Side-chain swaps in a minibinder against a TlpA family protein disulfide reductase

Target, a bacterial TlpA family protein disulfide reductase (possibly one domain of it): MPLNVGERSKDFKLLDWQGKTLSTGDERVHRLFVFYKTTCPTCQLALPFLEELYKLYGEAVPIWGIAQDRAEDVEKFIQRYGLSFPQLIDYPNYEVSLSYSVDVVPTIYLVDPDMKVEFVSQSFVKSEFIRLIELLSQRAGKDFEDIFMGAEVPAFKPG

Starting minibinder, 65 residues: NKLAVMRELMRAHQRGDAERWRAAYRRFKPDYEREFGVVLADVPPDEAQGVFIAFYLRLRRKARQ

The site had a helical part, including target Leu45, Pro48, Phe49, Glu52, Arg80 and Tyr81, and a loop part around target Ile147 to Glu152. Binder helix 4 lay across both, while binder helix 1 met the loop.

All structures and outcomes here were computed, so each verdict reflects a predicted interface and not a measured affinity. Each trial made one or more swaps in the parent sequence, meaning the best binder up to that point, and was compared with it.

1. Gln14→Met + Leu57→Val + Arg60→Gly. The predicted effect was strongly negative. In helix 4 of the parent sequence, Leu57 had rested on target Pro48, Phe49 and Glu52, while Arg60 had formed a salt bridge with target Glu52 and hydrogen bonds to the backbone of target Ile147 and Met149. Binder Gln14, in helix 1, had only grazed the loop. The variant could not be placed reliably on the target. Shortening the helix 4 side chains was a plausible cause, but no swap was isolated.

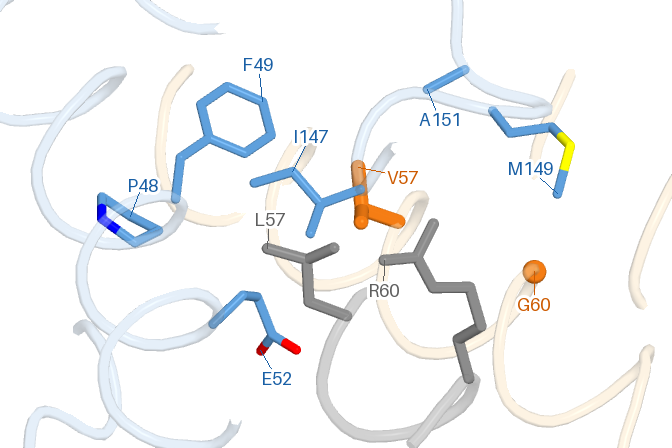
Leu57→Val + Arg60→Gly, with old side chains in gray, new in orange, and target Pro48, Phe49, Glu52, Ile147 and Met149 in blue. In every panel, a dashed line is a polar contact in that particular model; the discussion ignores those that don't recur across predictions.

2. Tyr32→His. This variant was expected to be a much weaker binder. Tyr32, in binder helix 3, had made no lasting contact with the target, yet the swap left no dependable binding position. The contacts did not explain the result.

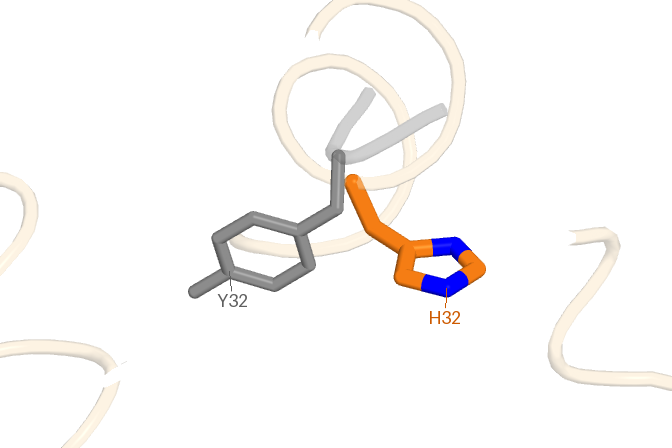
Tyr32→His, with no target residue near enough to draw.

3. Arg11→Lys + Leu57→Val + Arg60→Lys. The predicted effect was negative and large, and no convincing complex emerged. Binder Arg11, in helix 1, had leaned on target Glu152, and the other positions had held the contacts described in trial 1. Lysine keeps arginine's charge but lacks its flat, multipronged hydrogen-bonding group, and valine is shorter than leucine and less suited to a helix. Any of these differences could have contributed.

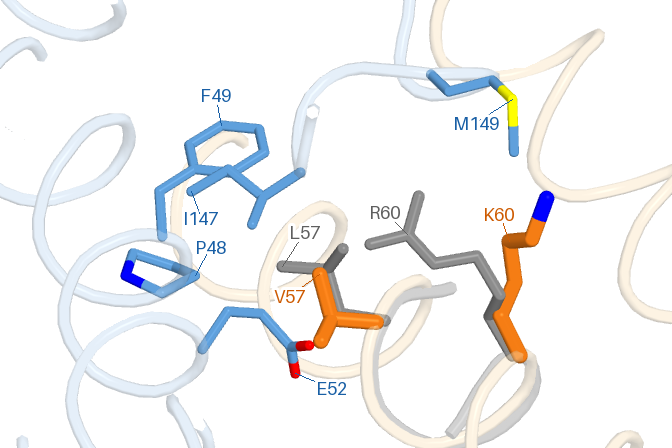
Leu57→Val + Arg60→Lys, overlaid on the parent sequence's pose, with target Pro48, Phe49, Glu52, Ile147 and Met149.

4. Arg7→Gln. The predicted effect was positive, and the variant became the parent sequence. Arginine at this helix 1 position had simply lain against target Gly150. Glutamine kept that contact and added a hydrogen bond to the glycine's backbone, suggesting that its shorter, neutral amide suited the exposed main chain. Elsewhere, binder Pro44 came against target Arg80, and binder Glu47 gained a hydrogen bond to target Tyr81.

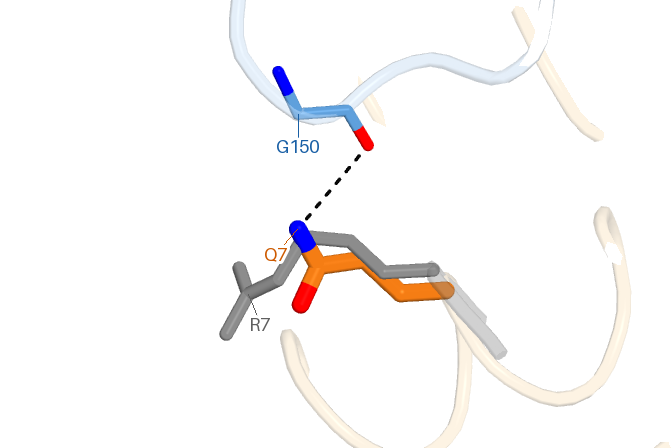
Arg7→Gln beside target Gly150.

5. Gln14→Arg. The predicted effect was neutral, so the swap was not kept. Binder Gln14 had rested on target Glu152, and arginine turned this into a salt bridge. However, the new contacts of binder Pro44 and Glu47 from trial 4 disappeared. The changes may have cancelled, or the charge pair may have been worth little, as is common where water competes for both partners.

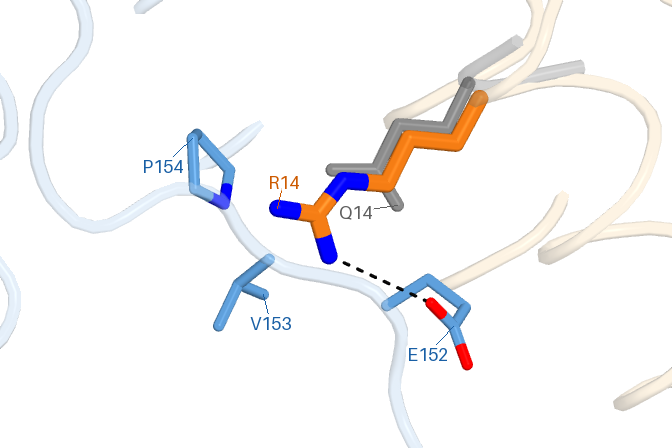
Gln14→Arg with target Glu152, Val153 and Pro154.

6. Gln49→Val. A much weaker binder was expected. Gln49, in binder helix 4, had lain against target Leu45, whereas valine made no consistent contact. Binder Glu47 also lost its salt bridge to target Arg80 and its hydrogen bond to target Tyr81, and binder Pro44 left that arginine. Although more hydrophobic, valine was probably too short to reach the leucine.

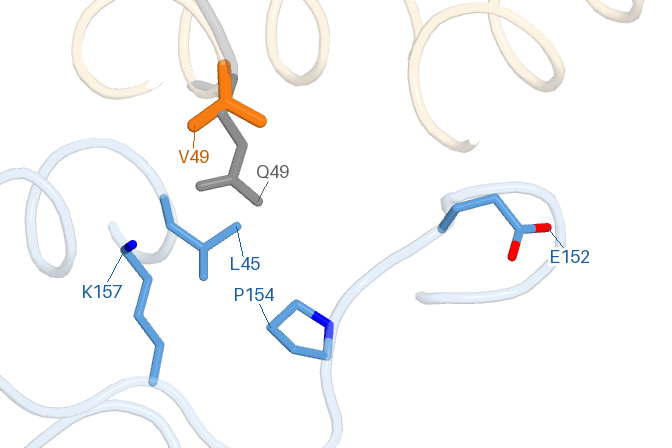
Gln49→Val with target Leu45, Glu152, Pro154 and Lys157.

7. Gln7→Arg + Gln14→Glu + Glu47→Asp. Together these had a strongly negative predicted effect, leaving the binder's placement uncertain. The first swap undid trial 4. The second put a negative charge where the binder had touched target Glu152, inviting repulsion. The third shortened the helix 4 side chain that had reached target Arg80 and Tyr81. Their shares of the loss could not be separated.

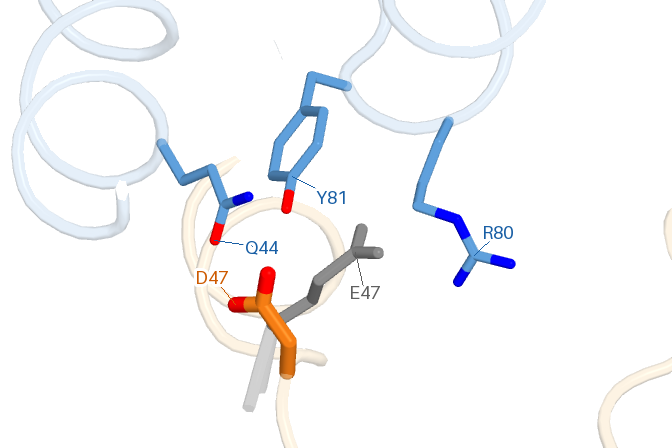
Glu47→Asp, overlaid on the parent sequence's pose, with target Gln44, Arg80 and Tyr81.

8. Val51→Leu. The variant was expected to be a stronger binder and was carried forward. At this helix 4 position, both side chains sat against target Arg80 and Tyr81. Leucine reaches farther and favors helices more than valine does, so it may have fitted the arginine's stem and the tyrosine's ring more snugly. Binder Gln49 also gained a hydrogen bond to target Lys157, while binder Pro44 drew away from target Arg80.

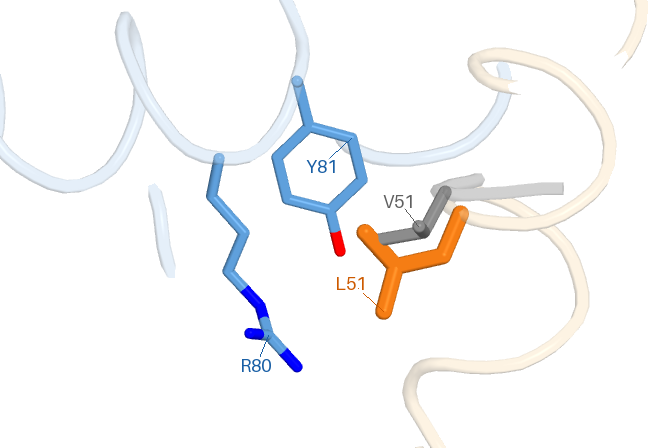
Val51→Leu with target Arg80 and Tyr81.

9. Leu51→Ala. Here the predicted effect was strongly negative. Alanine lost target Arg80 and only brushed target Tyr81. Binder Gln49 also parted from target Leu45 and Lys157, and binder Leu57 from target Glu52. Since alanine is an excellent helix former, the comparison of alanine, valine and leucine pointed to hydrophobic bulk as the main need at this position.

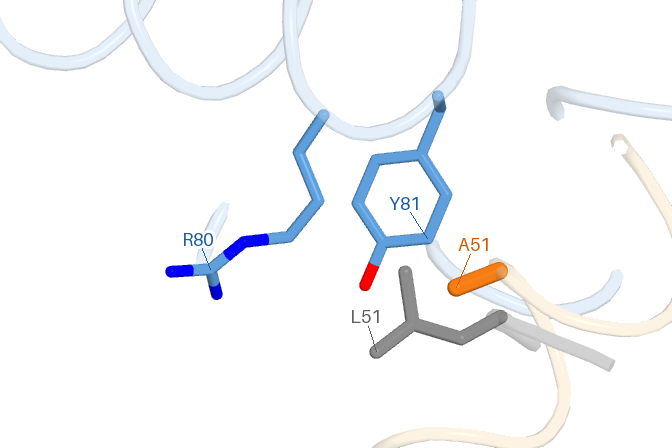
Leu51→Ala with target Arg80 and Tyr81.

10. Met10→Leu. The predicted effect was negative. Methionine, in binder helix 1, had touched target Glu152, while leucine met target Ala151 instead. Binder Gln7 lost its hydrogen bond to target Gly150, and binder Gln49 lost its contacts. New polar links from binder Val39 and Asp42 to target Arg80 did not make up the difference. The branched leucine may have seated helix 1 differently from the flexible methionine.

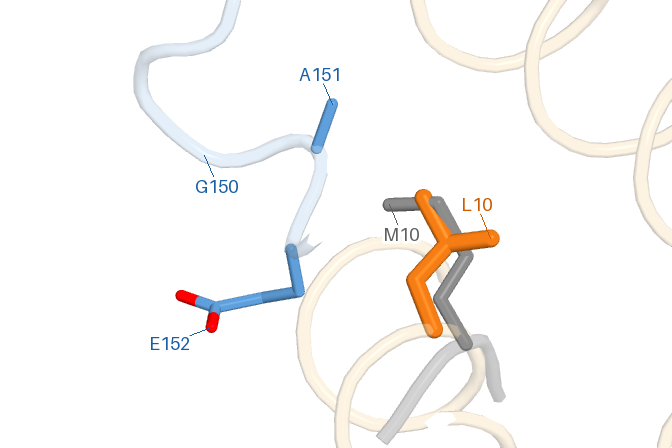
Met10→Leu with target Gly150, Ala151 and Glu152.

11. Arg60→His. This was expected to be a much weaker binder. Histidine merely rested on target Met149, giving up arginine's salt bridge to target Glu52 and its hydrogen bonds to the backbone of target Ile147 and Met149. The bond from binder Gln7 to target Gly150 went too. Arginine apparently tied the helical and loop parts of the site together, a job beyond the shorter, mostly uncharged histidine. The glycine and lysine variants were consistent with this reading.

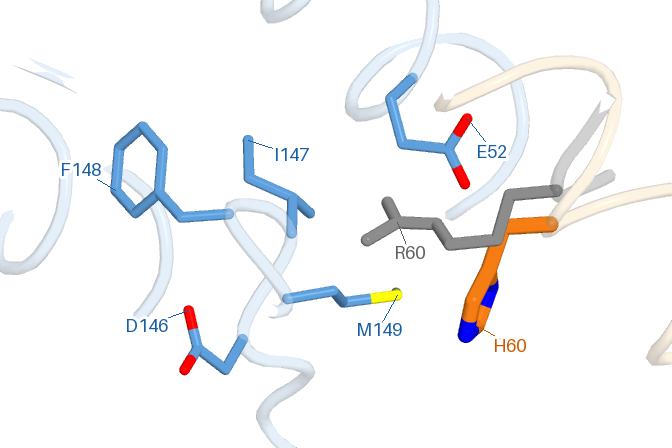
Arg60→His with target Glu52 and Asp146 through Met149.

12. Met10→Leu + Tyr32→His + Ala48→Val. The combination had a large negative predicted effect. As in trial 10, binder residue 10 moved from target Glu152 to Ala151, and binder Gln7 lost its hydrogen bond. Neither binder residue 32 nor residue 48, in helix 4, held the target before or after. The drop was greater than with Met10→Leu alone, so one or both probably added an indirect cost.

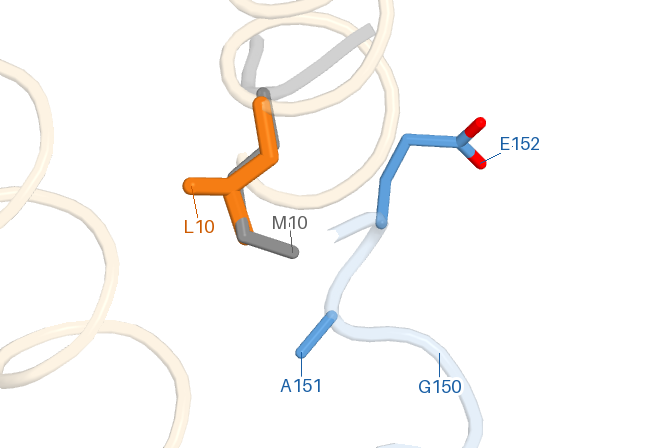
Met10→Leu near target Gly150, Ala151 and Glu152.

13. Glu47→Trp. The prediction was for a far weaker binder. The salt bridge from binder Glu47 to target Arg80 vanished, and tryptophan only skimmed target Gln44 and Tyr81. Binder Gln49 also lost its hydrogen bond to target Lys157. A large aromatic ring seemed a poor substitute for a charge partner at this spot.

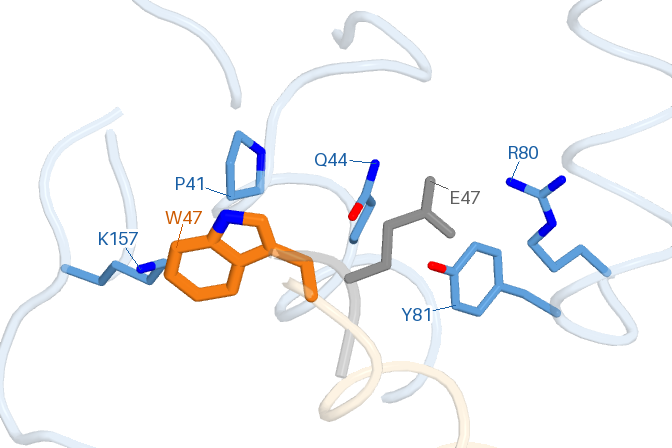
Glu47→Trp with target Pro41, Gln44, Arg80, Tyr81 and Lys157.

14. Glu19→Arg + Tyr32→His + Tyr56→Phe. The predicted effect was positive, and all three swaps entered the parent sequence. In binder helix 4, Phe56 kept the ring against target Gly150 and Ala151 but lacked tyrosine's hydrogen bond to the backbone of target Met149. Binder Arg58 gained a contact with target Gly82. Binder residues 19, in helix 2, and 32 had no regular target partner. No single swap could be credited, and the contacts did not show why His32 was tolerated here but not in trial 2.

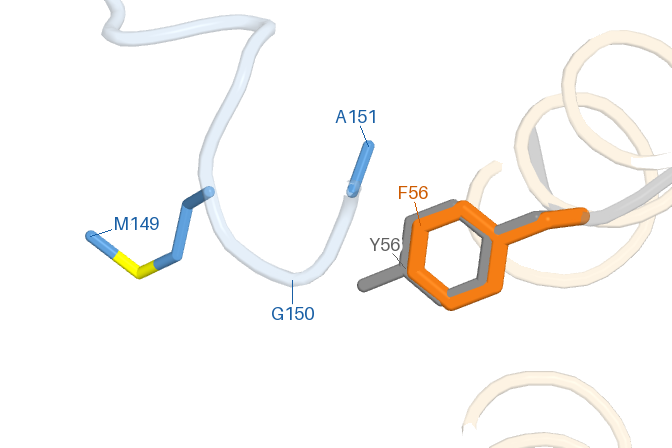
Tyr56→Phe with target Met149, Gly150 and Ala151.

15. Met10→Leu. In the new parent sequence, the predicted effect was strongly negative. Both side chains made only glancing contact with target Gly150 and Ala151, so local contacts explained little. Farther away, binder Gln49 no longer lay against target Lys157, nor binder Arg58 against target Gly82. Methionine may have mattered through the overall seating of the binder.

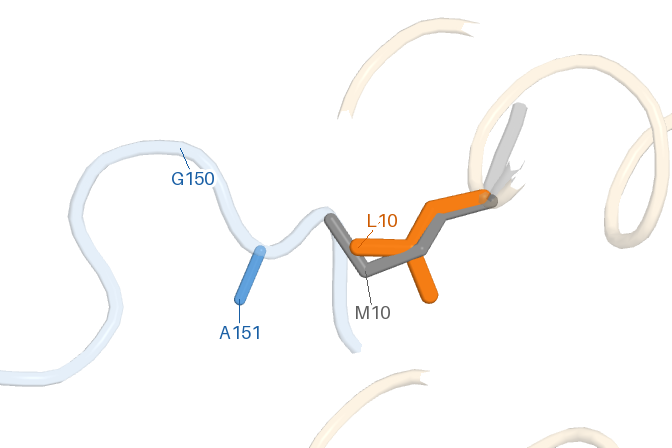
Met10→Leu with target Gly150 and Ala151.

16. Pro44→Ser. A far weaker binder was expected. Proline, in the binder loop before helix 4, had just grazed target Arg80, and serine found no steady partner. The salt bridge from binder Glu47 to target Arg80 was lost, along with the same packing by binder Gln49 and Arg58 as in trial 15, although binder Asp46 paired with target Lys157. Proline's rigidity may have helped position the start of helix 4.

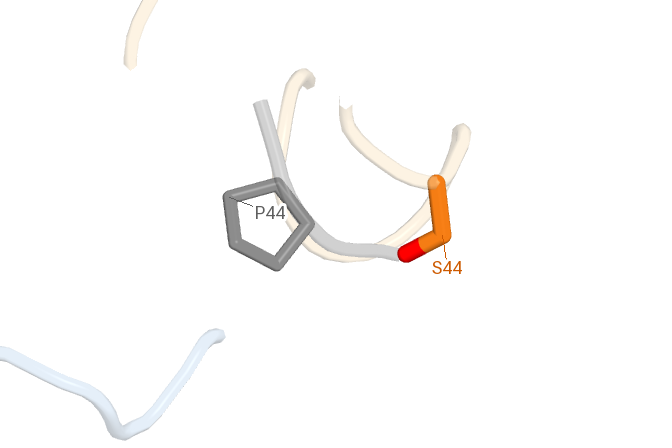
Pro44→Ser, with the old binder overlaid on the new pose and no target residue near enough to draw.

17. Ala41→Asn. The predicted effect was strongly negative. Neither side chain in this binder loop engaged the target, yet binder Glu47, Gln49 and Arg58 suffered the same losses as in trial 16, while binder Met10 regained target Glu152. The shared pattern suggested that the loop's shape influenced how helix 4 met the site.

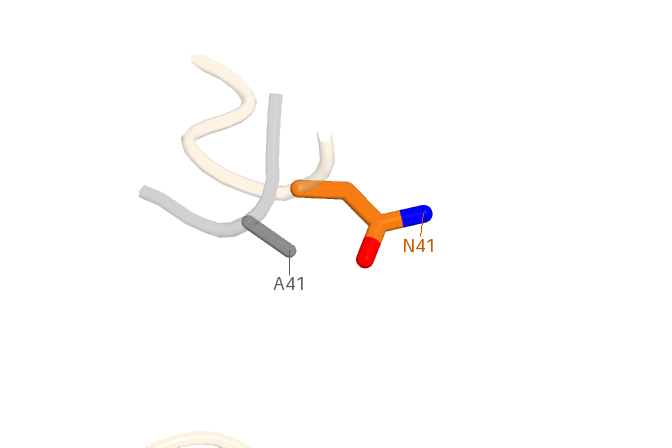
Ala41→Asn, with the old binder overlaid on the new pose and no target residue near enough to draw.

The best design overall came from trial 14. It carried Arg7→Gln + Glu19→Arg + Tyr32→His + Val51→Leu + Tyr56→Phe, had a confidently modelled interface, and was expected to be a much stronger binder than the starting design.

Final sequence: NKLAVMQELMRAHQRGDARRWRAAYRRFKPDHEREFGVVLADVPPDEAQGLFIAFFLRLRRKARQ

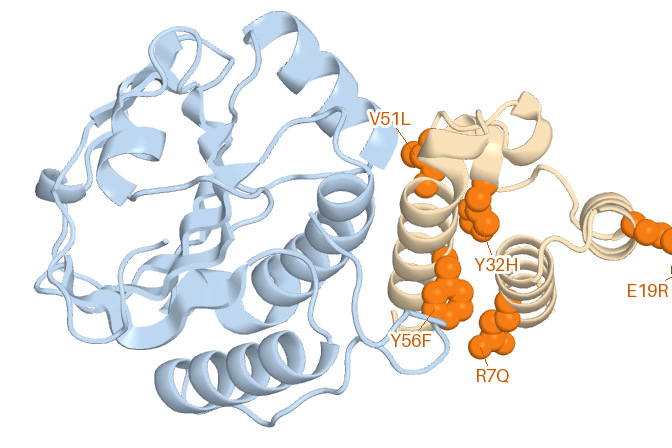
The whole final complex, with the target in pale blue, the binder in pale orange and the side chains that differ from the start as orange spheres.

Against this target, the predictions favored an interface carried by binder helix 4. Single swaps supported arginine at binder position 60 to link target Glu52 with the loop backbone, glutamate at 47 to pair with target Arg80, leucine at 51 to cover target Arg80 and Tyr81, and glutamine at 49 to reach target Leu45 and Lys157. The best model also placed the nonpolar binder Ile53, Ala54 and Leu57 over target Pro48, Phe49 and Tyr81, and binder Arg61 against target Glu52, though none was tested alone. An aromatic ring at binder position 56 covered target Gly150 and Ala151, apparently without needing a hydroxyl.

In binder helix 1, the predictions favored glutamine at 7, bonding to the backbone of target Gly150, and methionine over leucine at 10, with Arg11 and Gln14 meeting target Glu152. They disfavored shortening the binder side chains at 49, 51 or 60, trading the charge at 47 for bulk, and replacing Ala41 or Pro44 in the binder loop, where even residues with little or no target contact appeared to support the interface.